# What makes a minibinder fit ACP phosphodiesterase from Bacteroidota?

Target, ACP phosphodiesterase: MNFLAHIYLSGSNDDIKIGNFIGDGVKGNSYQKFETDIQIGILMHRDIDYFTDNHIICTESKKRIHDIYGKHSGVAVDIFYDHFLAKYWNDFSKESLRSFVYHFYFLALINYSILPLRLKRAFPFMVLNNWFRMYSRVEGIENVLVRMSKFTSLPENTENAINNFKTYYSDYENEFRLFFKEIQGFITEKYKIEF

Starting binder, the first baseline: MFDFFDDDDPINILIFLIRKAMRTLKKKVSRSKGGDKAKKMKKLSKAMKLFDDVVDNEGDTSPEEVYEKLLEIIEILAGV

This is the structural model for those sequences.
Amino acid sequence: MNFLAHIYLSGSNDDIKIGNFIGDGVKGNSYQKFETDIQIGILMHRDIDYFTDNHIICTESKKRIHDIYGKHSGVAVDIFYDHFLAKYWNDFSKESLRSFVYHFYFLALINYSILPLRLKRAFPFMVLNNWFRMYSRVEGIENVLVRMSKFTSLPENTENAINNFKTYYSDYENEFRLFFKEIQGFITEKYKIEF
Amino acid sequence: MFDFFDDDDPINILIFLIRKAMRTLKKKVSRSKGGDKAKKMKKLSKAMKLFDDVVDNEGDTSPEEVYEKLLEIIEILAGV
């Protein structure tokens, strides 16, 4: 799953949110230099990625887009799942998506000094483009995929990816809802976070 | 991008967030007892002066130049 789901699954603790946000950029035991709750967020990021990568439901979603993205299909599925989280946000939170996202932008800003270099460079553009709210619309997902194909190893195949996403929209949505219930249960049991 | 959301201007969002961040950091530094307090207050004062200048001149400044100045302010705040 991508940034929105990681931050949501962190619960109400702001330092856990920051730890989850930076987690991909913190390797090995280097997490130990951070504040306690930031450490928890980094380790939770790894647990979420491991749970997602090995889940049979997520594998079904990846198989569906494999002809378009190959080994990068996990990246696309992560973005697709964040779309459904953003679109159906009121099913998952009493806080508005706008309030949640702007609070997180604030947290990232006051913790800017600890962001990995890639996130420091990306963060102002995320705010200006309102990237996390953009997930709620298919046109926003299209823009995310276009940007990623220009700045990462993601293949330039966005038109086919969006056609696939629209064609199998109900299948992706059902897979997201089943998967997200399971990962929320996992996080609640392991980290004692209530959703 | 702006076409997806009509409720907020992105430059004004960034200005709002920076203002909130500066108030929060000012309280944090004022309450600190570390030897870096004076150095952090100096950096914070520099950021606040640049911020006031950006806001006061926004109408006469290109959006691109406003954005670059806001990024400069963020980098100063990172040292606080």

Everything below, structures and outcomes alike, comes from computational prediction; no assay has tested any of it.

## Helix 2 and the loop before it

The first variant carries two mutations on the binder's helix 2: leucine 14 to valine and isoleucine 18 to phenylalanine. In the baseline, Leu14 rests against the target's Val127, while Ile18 only grazes the target's Leu109. Introducing the pair is predicted to leave binding to the target about as it was, so the baseline stays unchanged. The modelled pose shifts: Val14 now meets the target's Leu128, Phe18 makes fuller contact with Leu109, and the binder's Leu70 gains Leu128. Against that, the binder's Asp8 loses its salt bridge with the target's Arg133. The likely reading is that new greasy contact and lost charge pairing roughly cancel.

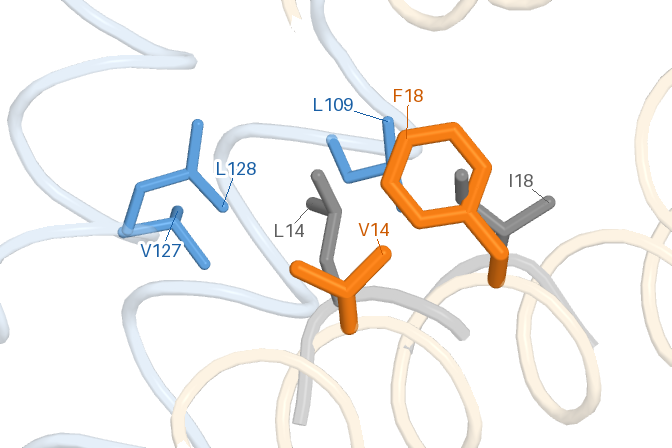
Leucine 14 to valine and isoleucine 18 to phenylalanine, with the old side chains in gray, the new ones in orange and the target's Leu109, Val127 and Leu128 in blue. Throughout, dashed lines are the polar contacts of just the one model drawn; the text counts only contacts that most of the models share.

Next, aspartate 7 to leucine together with leucine 14 to glutamine. Asp7 sits in the loop before helix 2 and forms salt bridges with the target's Arg98 and Arg133; Leu14 covers Val127. For complex formation, the predicted consequence of this pair is a loss, and the baseline stands. The model no longer settles on a trustworthy placement, so there are no new contacts to read. Probably the trouble is polarity in the wrong places: a greasy residue facing two arginines, and an amide facing a valine. Which mutation matters more can't be told.

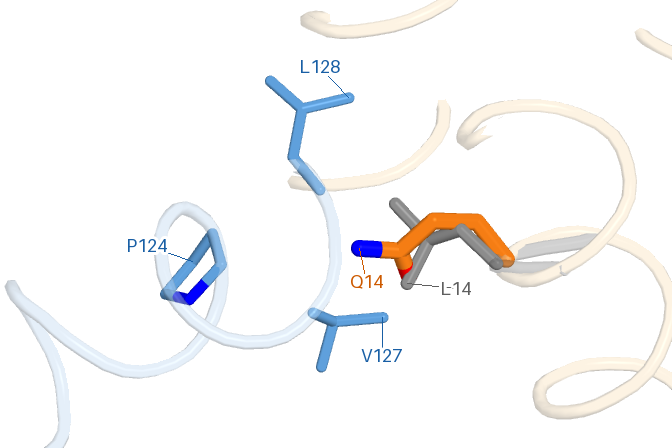
Leucine 14 to glutamine, with the target's Pro124, Val127 and Leu128.

## Lys20, the end of helix 4 and the first helix

This variant combines lysine 20 to tryptophan with alanine 78 to leucine. Lys20, on helix 2, lies along the target's Phe106. Ala78, near the end of helix 4, touches the target's Tyr112 and Ser113. The interaction between the target and this double variant is predicted to suffer, so neither mutation is kept. The binder's position becomes uncertain in the model. Both new side chains are bulkier than the ones they replace, and a lack of room is a fair guess, though the pair doesn't show at which site.

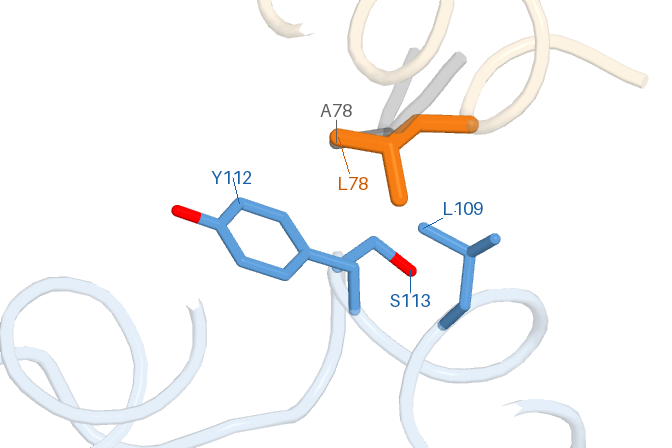
Alanine 78 to leucine, with the target's Leu109, Tyr112 and Ser113.

Now phenylalanine 5 to leucine with proline 10 to alanine. Phe5, on helix 1, lies against the target's Arg133; Pro10, at the start of helix 2, touches Leu128. If both mutations were made, binding of this binder to the target would probably be compromised, and the baseline is unchanged. The predicted complex loses its definition. Both replacements remove a ring and leave less surface to offer the target, which may be the cause, but the two effects can't be separated.

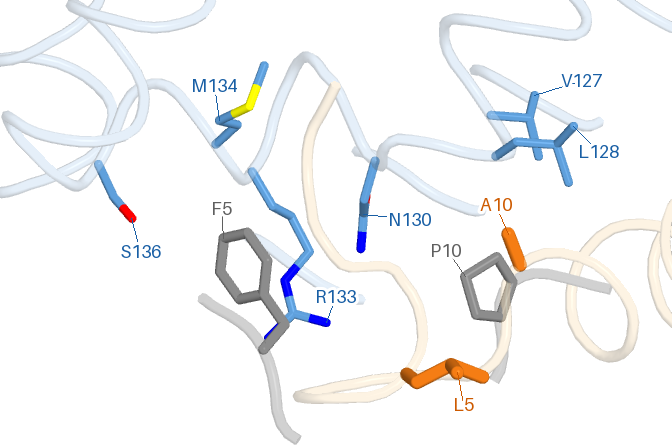
Phenylalanine 5 to leucine and proline 10 to alanine, the variant laid onto the earlier design's pose, with the target's Val127, Leu128, Asn130, Arg133, Met134 and Ser136.

Lysine 20 comes up again, this time alone: lysine 20 to phenylalanine. The baseline lysine runs along the target's Phe106, so an aromatic partner looks plausible on paper. Introducing phenylalanine here is predicted to lower binding to the target, and Lys20 stays. The model can't place this variant reliably. The mutation gives up a positive charge, which may matter, although no contact in the baseline shows that charge paired with anything on the target.

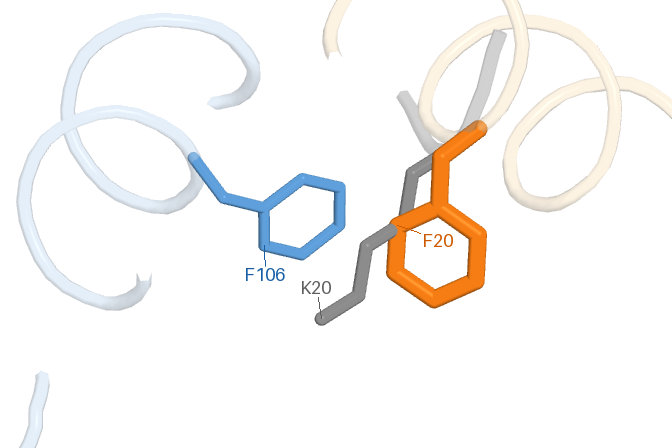
Lysine 20 to phenylalanine, with the target's Phe106.

## The acidic start of helix 2, and Lys20 alone

Here aspartate 8 to leucine is paired with leucine 14 to phenylalanine. Asp8 is busy in the baseline: salt bridges with the target's Arg98 and Arg133, plus a hydrogen bond and close contact with Tyr102. Leu14 is still against Val127. The predicted consequence for complex formation is a loss, so both original residues remain. No dependable pose comes out. Leucine can't replace the charge pairing of Asp8, which is a likely contributor; the larger ring at position 14 may also fit poorly, and the pair leaves that open.

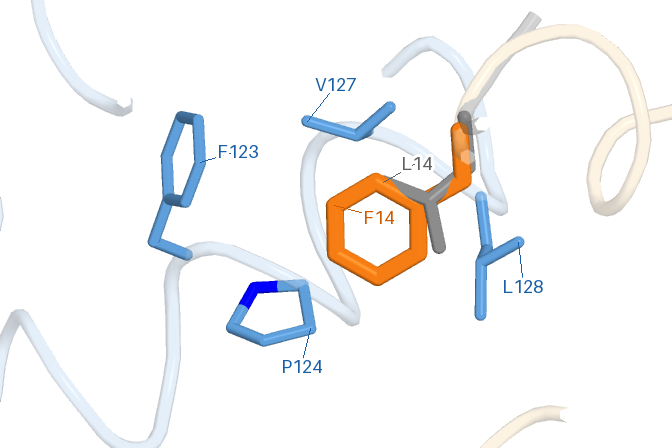
Leucine 14 to phenylalanine, with the target's Phe123, Pro124, Val127 and Leu128.

Another single mutation follows: lysine 20 to aspartate, again at the residue lying along the target's Phe106. The interaction between the target and this variant is predicted to suffer, and the baseline keeps its lysine. The modelled placement is again unreliable. Aspartate is shorter and reverses the charge, so it probably offers Phe106 less hydrocarbon to rest on. Like phenylalanine, it also lacks lysine's positive charge.

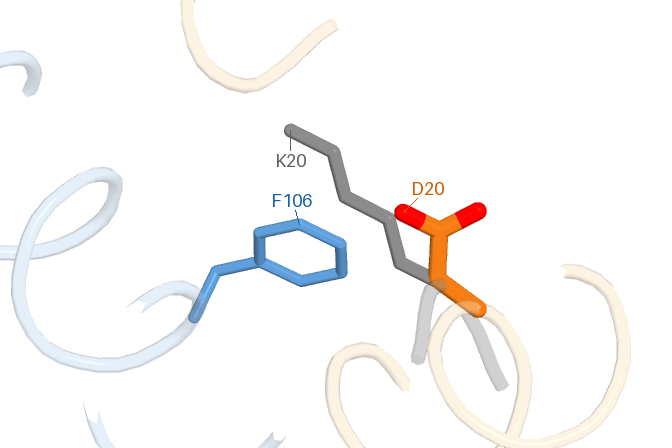
Lysine 20 to aspartate, with the target's Phe106.

## The Leu128 side and helix 1

Two mutations meet around the target's Leu128: proline 10 to asparagine on helix 2 and tyrosine 67 to phenylalanine on helix 4. Pro10 touches Leu128, and Tyr67 covers Pro124 and Leu128. If this pair were made, binding of this binder to the target would probably be improved, so both mutations join the baseline. In the model, the Asn10 side chain hydrogen-bonds to the backbone of Leu128 while still touching that residue, and Phe67 keeps its two contacts and adds the target's Phe125. A polar group that finds a backbone partner, next to a ring without a hydroxyl on a greasy patch, makes chemical sense. How the gain divides between them is unknown.

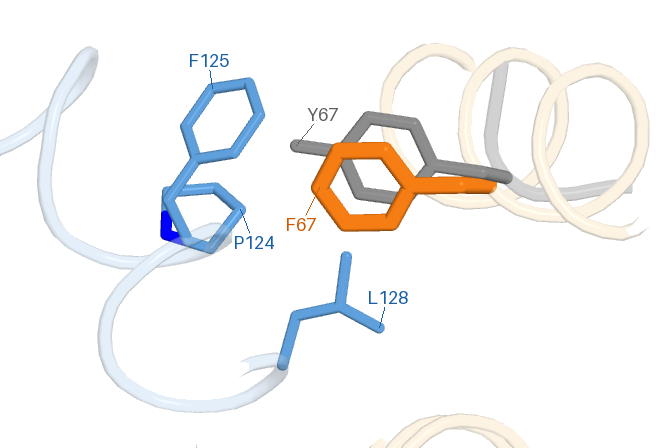
Tyrosine 67 to phenylalanine, with the target's Pro124, Phe125 and Leu128.

On that new baseline, the next variant has phenylalanine 2 to serine and leucine 14 to threonine. Phe2, on helix 1, has only a marginal contact with the target's Asn129; Leu14 sits on Val127. Introducing both is predicted to lower binding to the target, and neither is carried forward. Confidence in the pose disappears. Each mutation swaps a greasy side chain for a smaller one with a hydroxyl, and less hydrophobic cover is the probable cost. Leu14 had more contact to lose, but the pair doesn't prove it responsible.

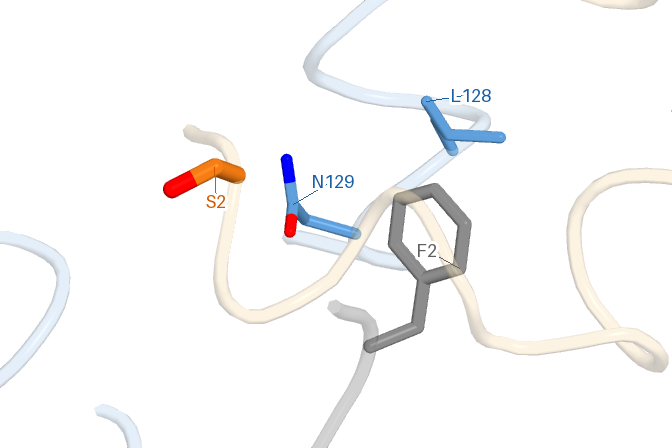
Phenylalanine 2 to serine, the variant laid onto the earlier design's pose, with the target's Leu128 and Asn129.

Phenylalanine 4 to lysine now comes with leucine 17 to valine. Phe4, on helix 1, holds no steady contact with the target in this baseline, whereas Leu17, on helix 2, nestles against the target's Tyr105 and Phe106. For complex formation, the predicted consequence is a loss, and the baseline keeps Phe4 and Leu17. The model gives no clear arrangement for the pair. Valine is shorter than leucine and may reach the two aromatic rings less well, but the new lysine could be involved too.

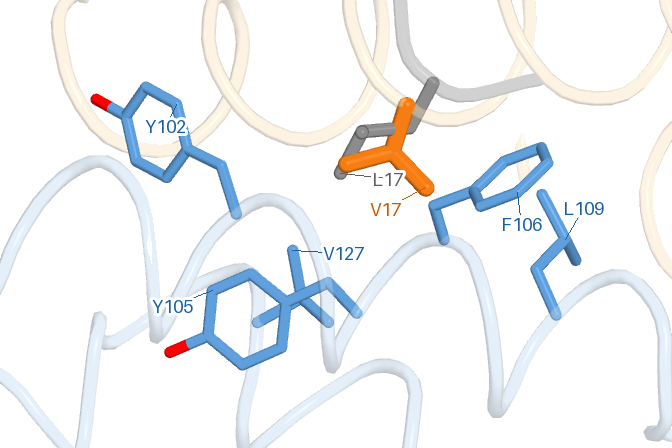
Leucine 17 to valine, with the target's Tyr102, Tyr105, Phe106, Leu109 and Val127.

## Along helix 4

Both mutations in this variant are on helix 4: phenylalanine 67 to serine and isoleucine 74 to tyrosine. Phe67 covers the target's Pro124, Phe125 and Leu128, and Ile74 sits between Leu109 and Tyr112. The interaction between the target and this variant is predicted to suffer, so the baseline stays. The pose can't be trusted. Serine has very little surface to cover three hydrophobic residues, a likely part of the problem; whether tyrosine is also unwelcome at position 74 isn't isolated.

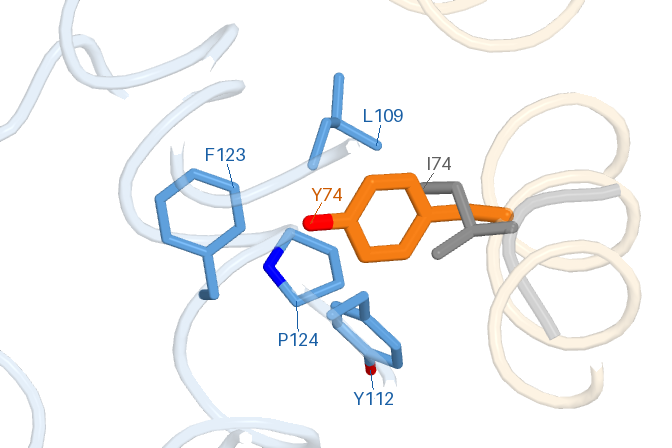
Isoleucine 74 to tyrosine, with the target's Leu109, Tyr112, Phe123 and Pro124.

One turn further along the helix is a single mutation, leucine 77 to tyrosine. Leu77 has no steady contact with the target. If this mutation were made, binding of this binder to the target would probably be greatly improved, and Tyr77 enters the baseline. Its side chain is modelled in a hydrogen bond to the backbone of the target's Leu109. Leucine has no polar group with which to do that, so the new bond is the natural explanation, and with nothing else mutated the predicted gain belongs to this position.

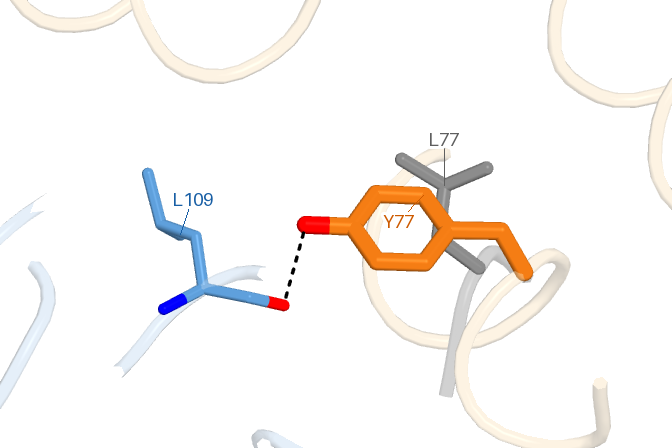
Leucine 77 to tyrosine, with the target's Leu109.

## Helix 2 again, and its loop

The next pair is conservative: isoleucine 11 to leucine and lysine 28 to arginine, both on helix 2. Ile11 lies on the target's Leu128, and Lys28 has no steady contact. Introducing them is predicted to raise binding to the target, and both are carried forward. Yet the contacts hardly change: Leu11 still meets Leu128, and Arg28 just brushes the target's Ile110. That is too little to explain the gain, or to assign it to either mutation.

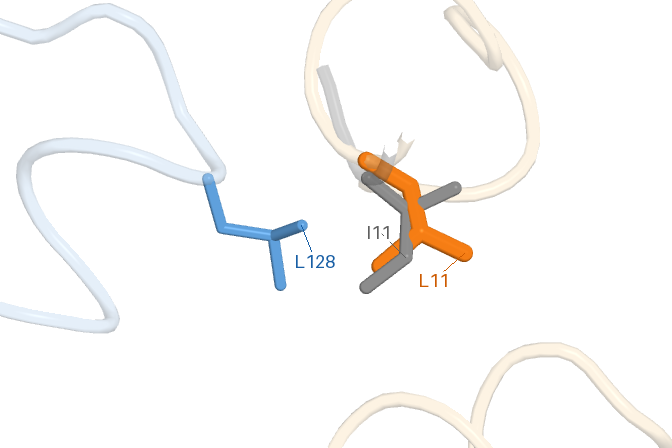
Isoleucine 11 to leucine, with the target's Leu128.

Lysine 20 to methionine is then tried with isoleucine 74 to glutamine. Lys20 still lies along Phe106, and Ile74 still touches Leu109 and Tyr112. The predicted consequence for complex formation is a large loss, and the baseline is untouched. No believable pose survives. Methionine is long but uncharged, and glutamine puts an amide where a greasy side chain had been; the second change looks costly on polarity alone, though the pair can't confirm it.

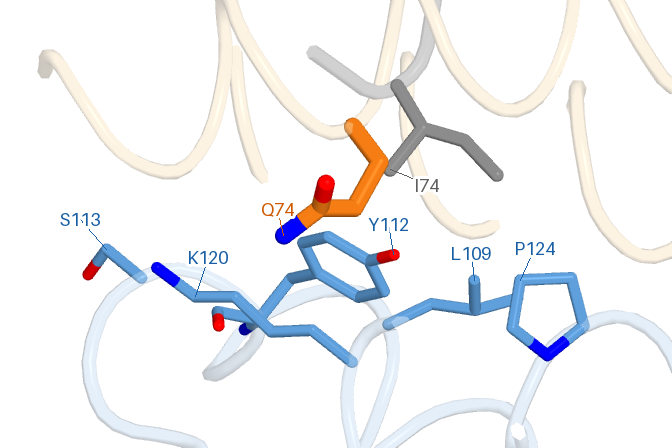
Isoleucine 74 to glutamine, the variant laid onto the earlier design's pose, with the target's Leu109, Tyr112, Ser113, Lys120 and Pro124.

Finally, aspartate 7 to glutamine, alone in the loop. In this later baseline, Asp7 no longer holds a steady contact with the target. The interaction between the target and this variant is predicted to be essentially unaffected, so Asp7 remains. Gln7 makes no steady contact either. The pose shifts a little: the binder's Ala21 and Thr24 gain the target's Ile110, while Phe4 loses Leu128. With no partner to give up, the lost charge probably costs little here.

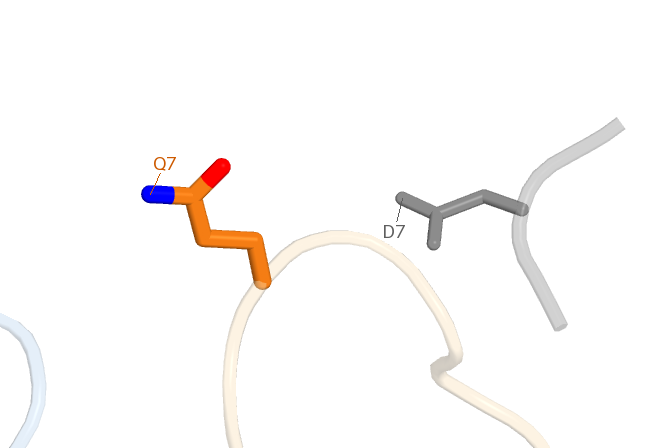
Aspartate 7 to glutamine, the old binder laid onto the new pose, with no target residue close enough to be drawn.

The overall best is therefore the baseline with asparagine 10, leucine 11, arginine 28, phenylalanine 67 and tyrosine 77, predicted to bind far better than the starting design.

Final binder: MFDFFDDDDNLNILIFLIRKAMRTLKKRVSRSKGGDKAKKMKKLSKAMKLFDDVVDNEGDTSPEEVFEKLLEIIEIYAGV

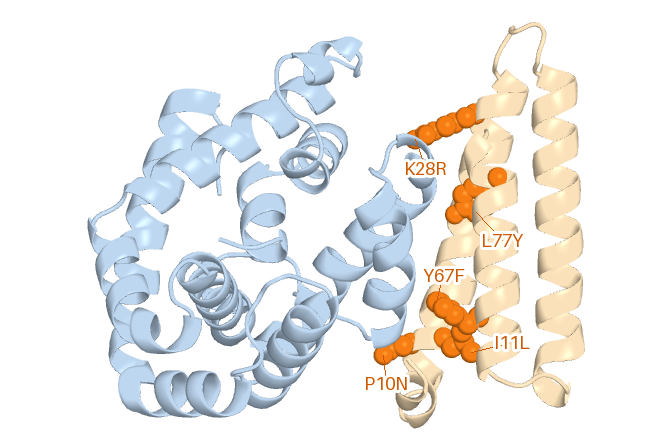
The whole final complex, with the target in pale blue, the binder in pale orange and the side chains that differ from the start as orange spheres.

## What this target wants from a binder

The predictions favor a mostly greasy face from helices 2 and 4, with a few well-placed polar groups. The clearest lesson is at position 77: a tyrosine that can hydrogen-bond to the backbone of the target's Leu109. Around Leu128, they favor asparagine at 10, leucine at 11 and an aromatic at 67, ideally phenylalanine, though these arrived in pairs.

Along the target's Val127, Tyr105 and Phe106, leucine suits positions 14 and 17. Valine at 14 is tolerated alongside phenylalanine 18, while glutamine, phenylalanine and threonine at 14 all appear in weaker pairs. Position 20 favors lysine: phenylalanine and aspartate each fail alone in the predictions, and tryptophan and methionine fail in company. Position 74 seems to want isoleucine, facing Leu109 and Tyr112, and small alanine at 78 is the safer choice; both rest on paired mutations.

Acidic residues at 7 and 8 can pair with the target's Arg98 and Arg133, but those bridges are absent from the final predicted interface, and Asp7 can become glutamine at little cost. What the predictions advise against is polar side chains on the hydrophobic patch without a partner, and swaps at Lys20.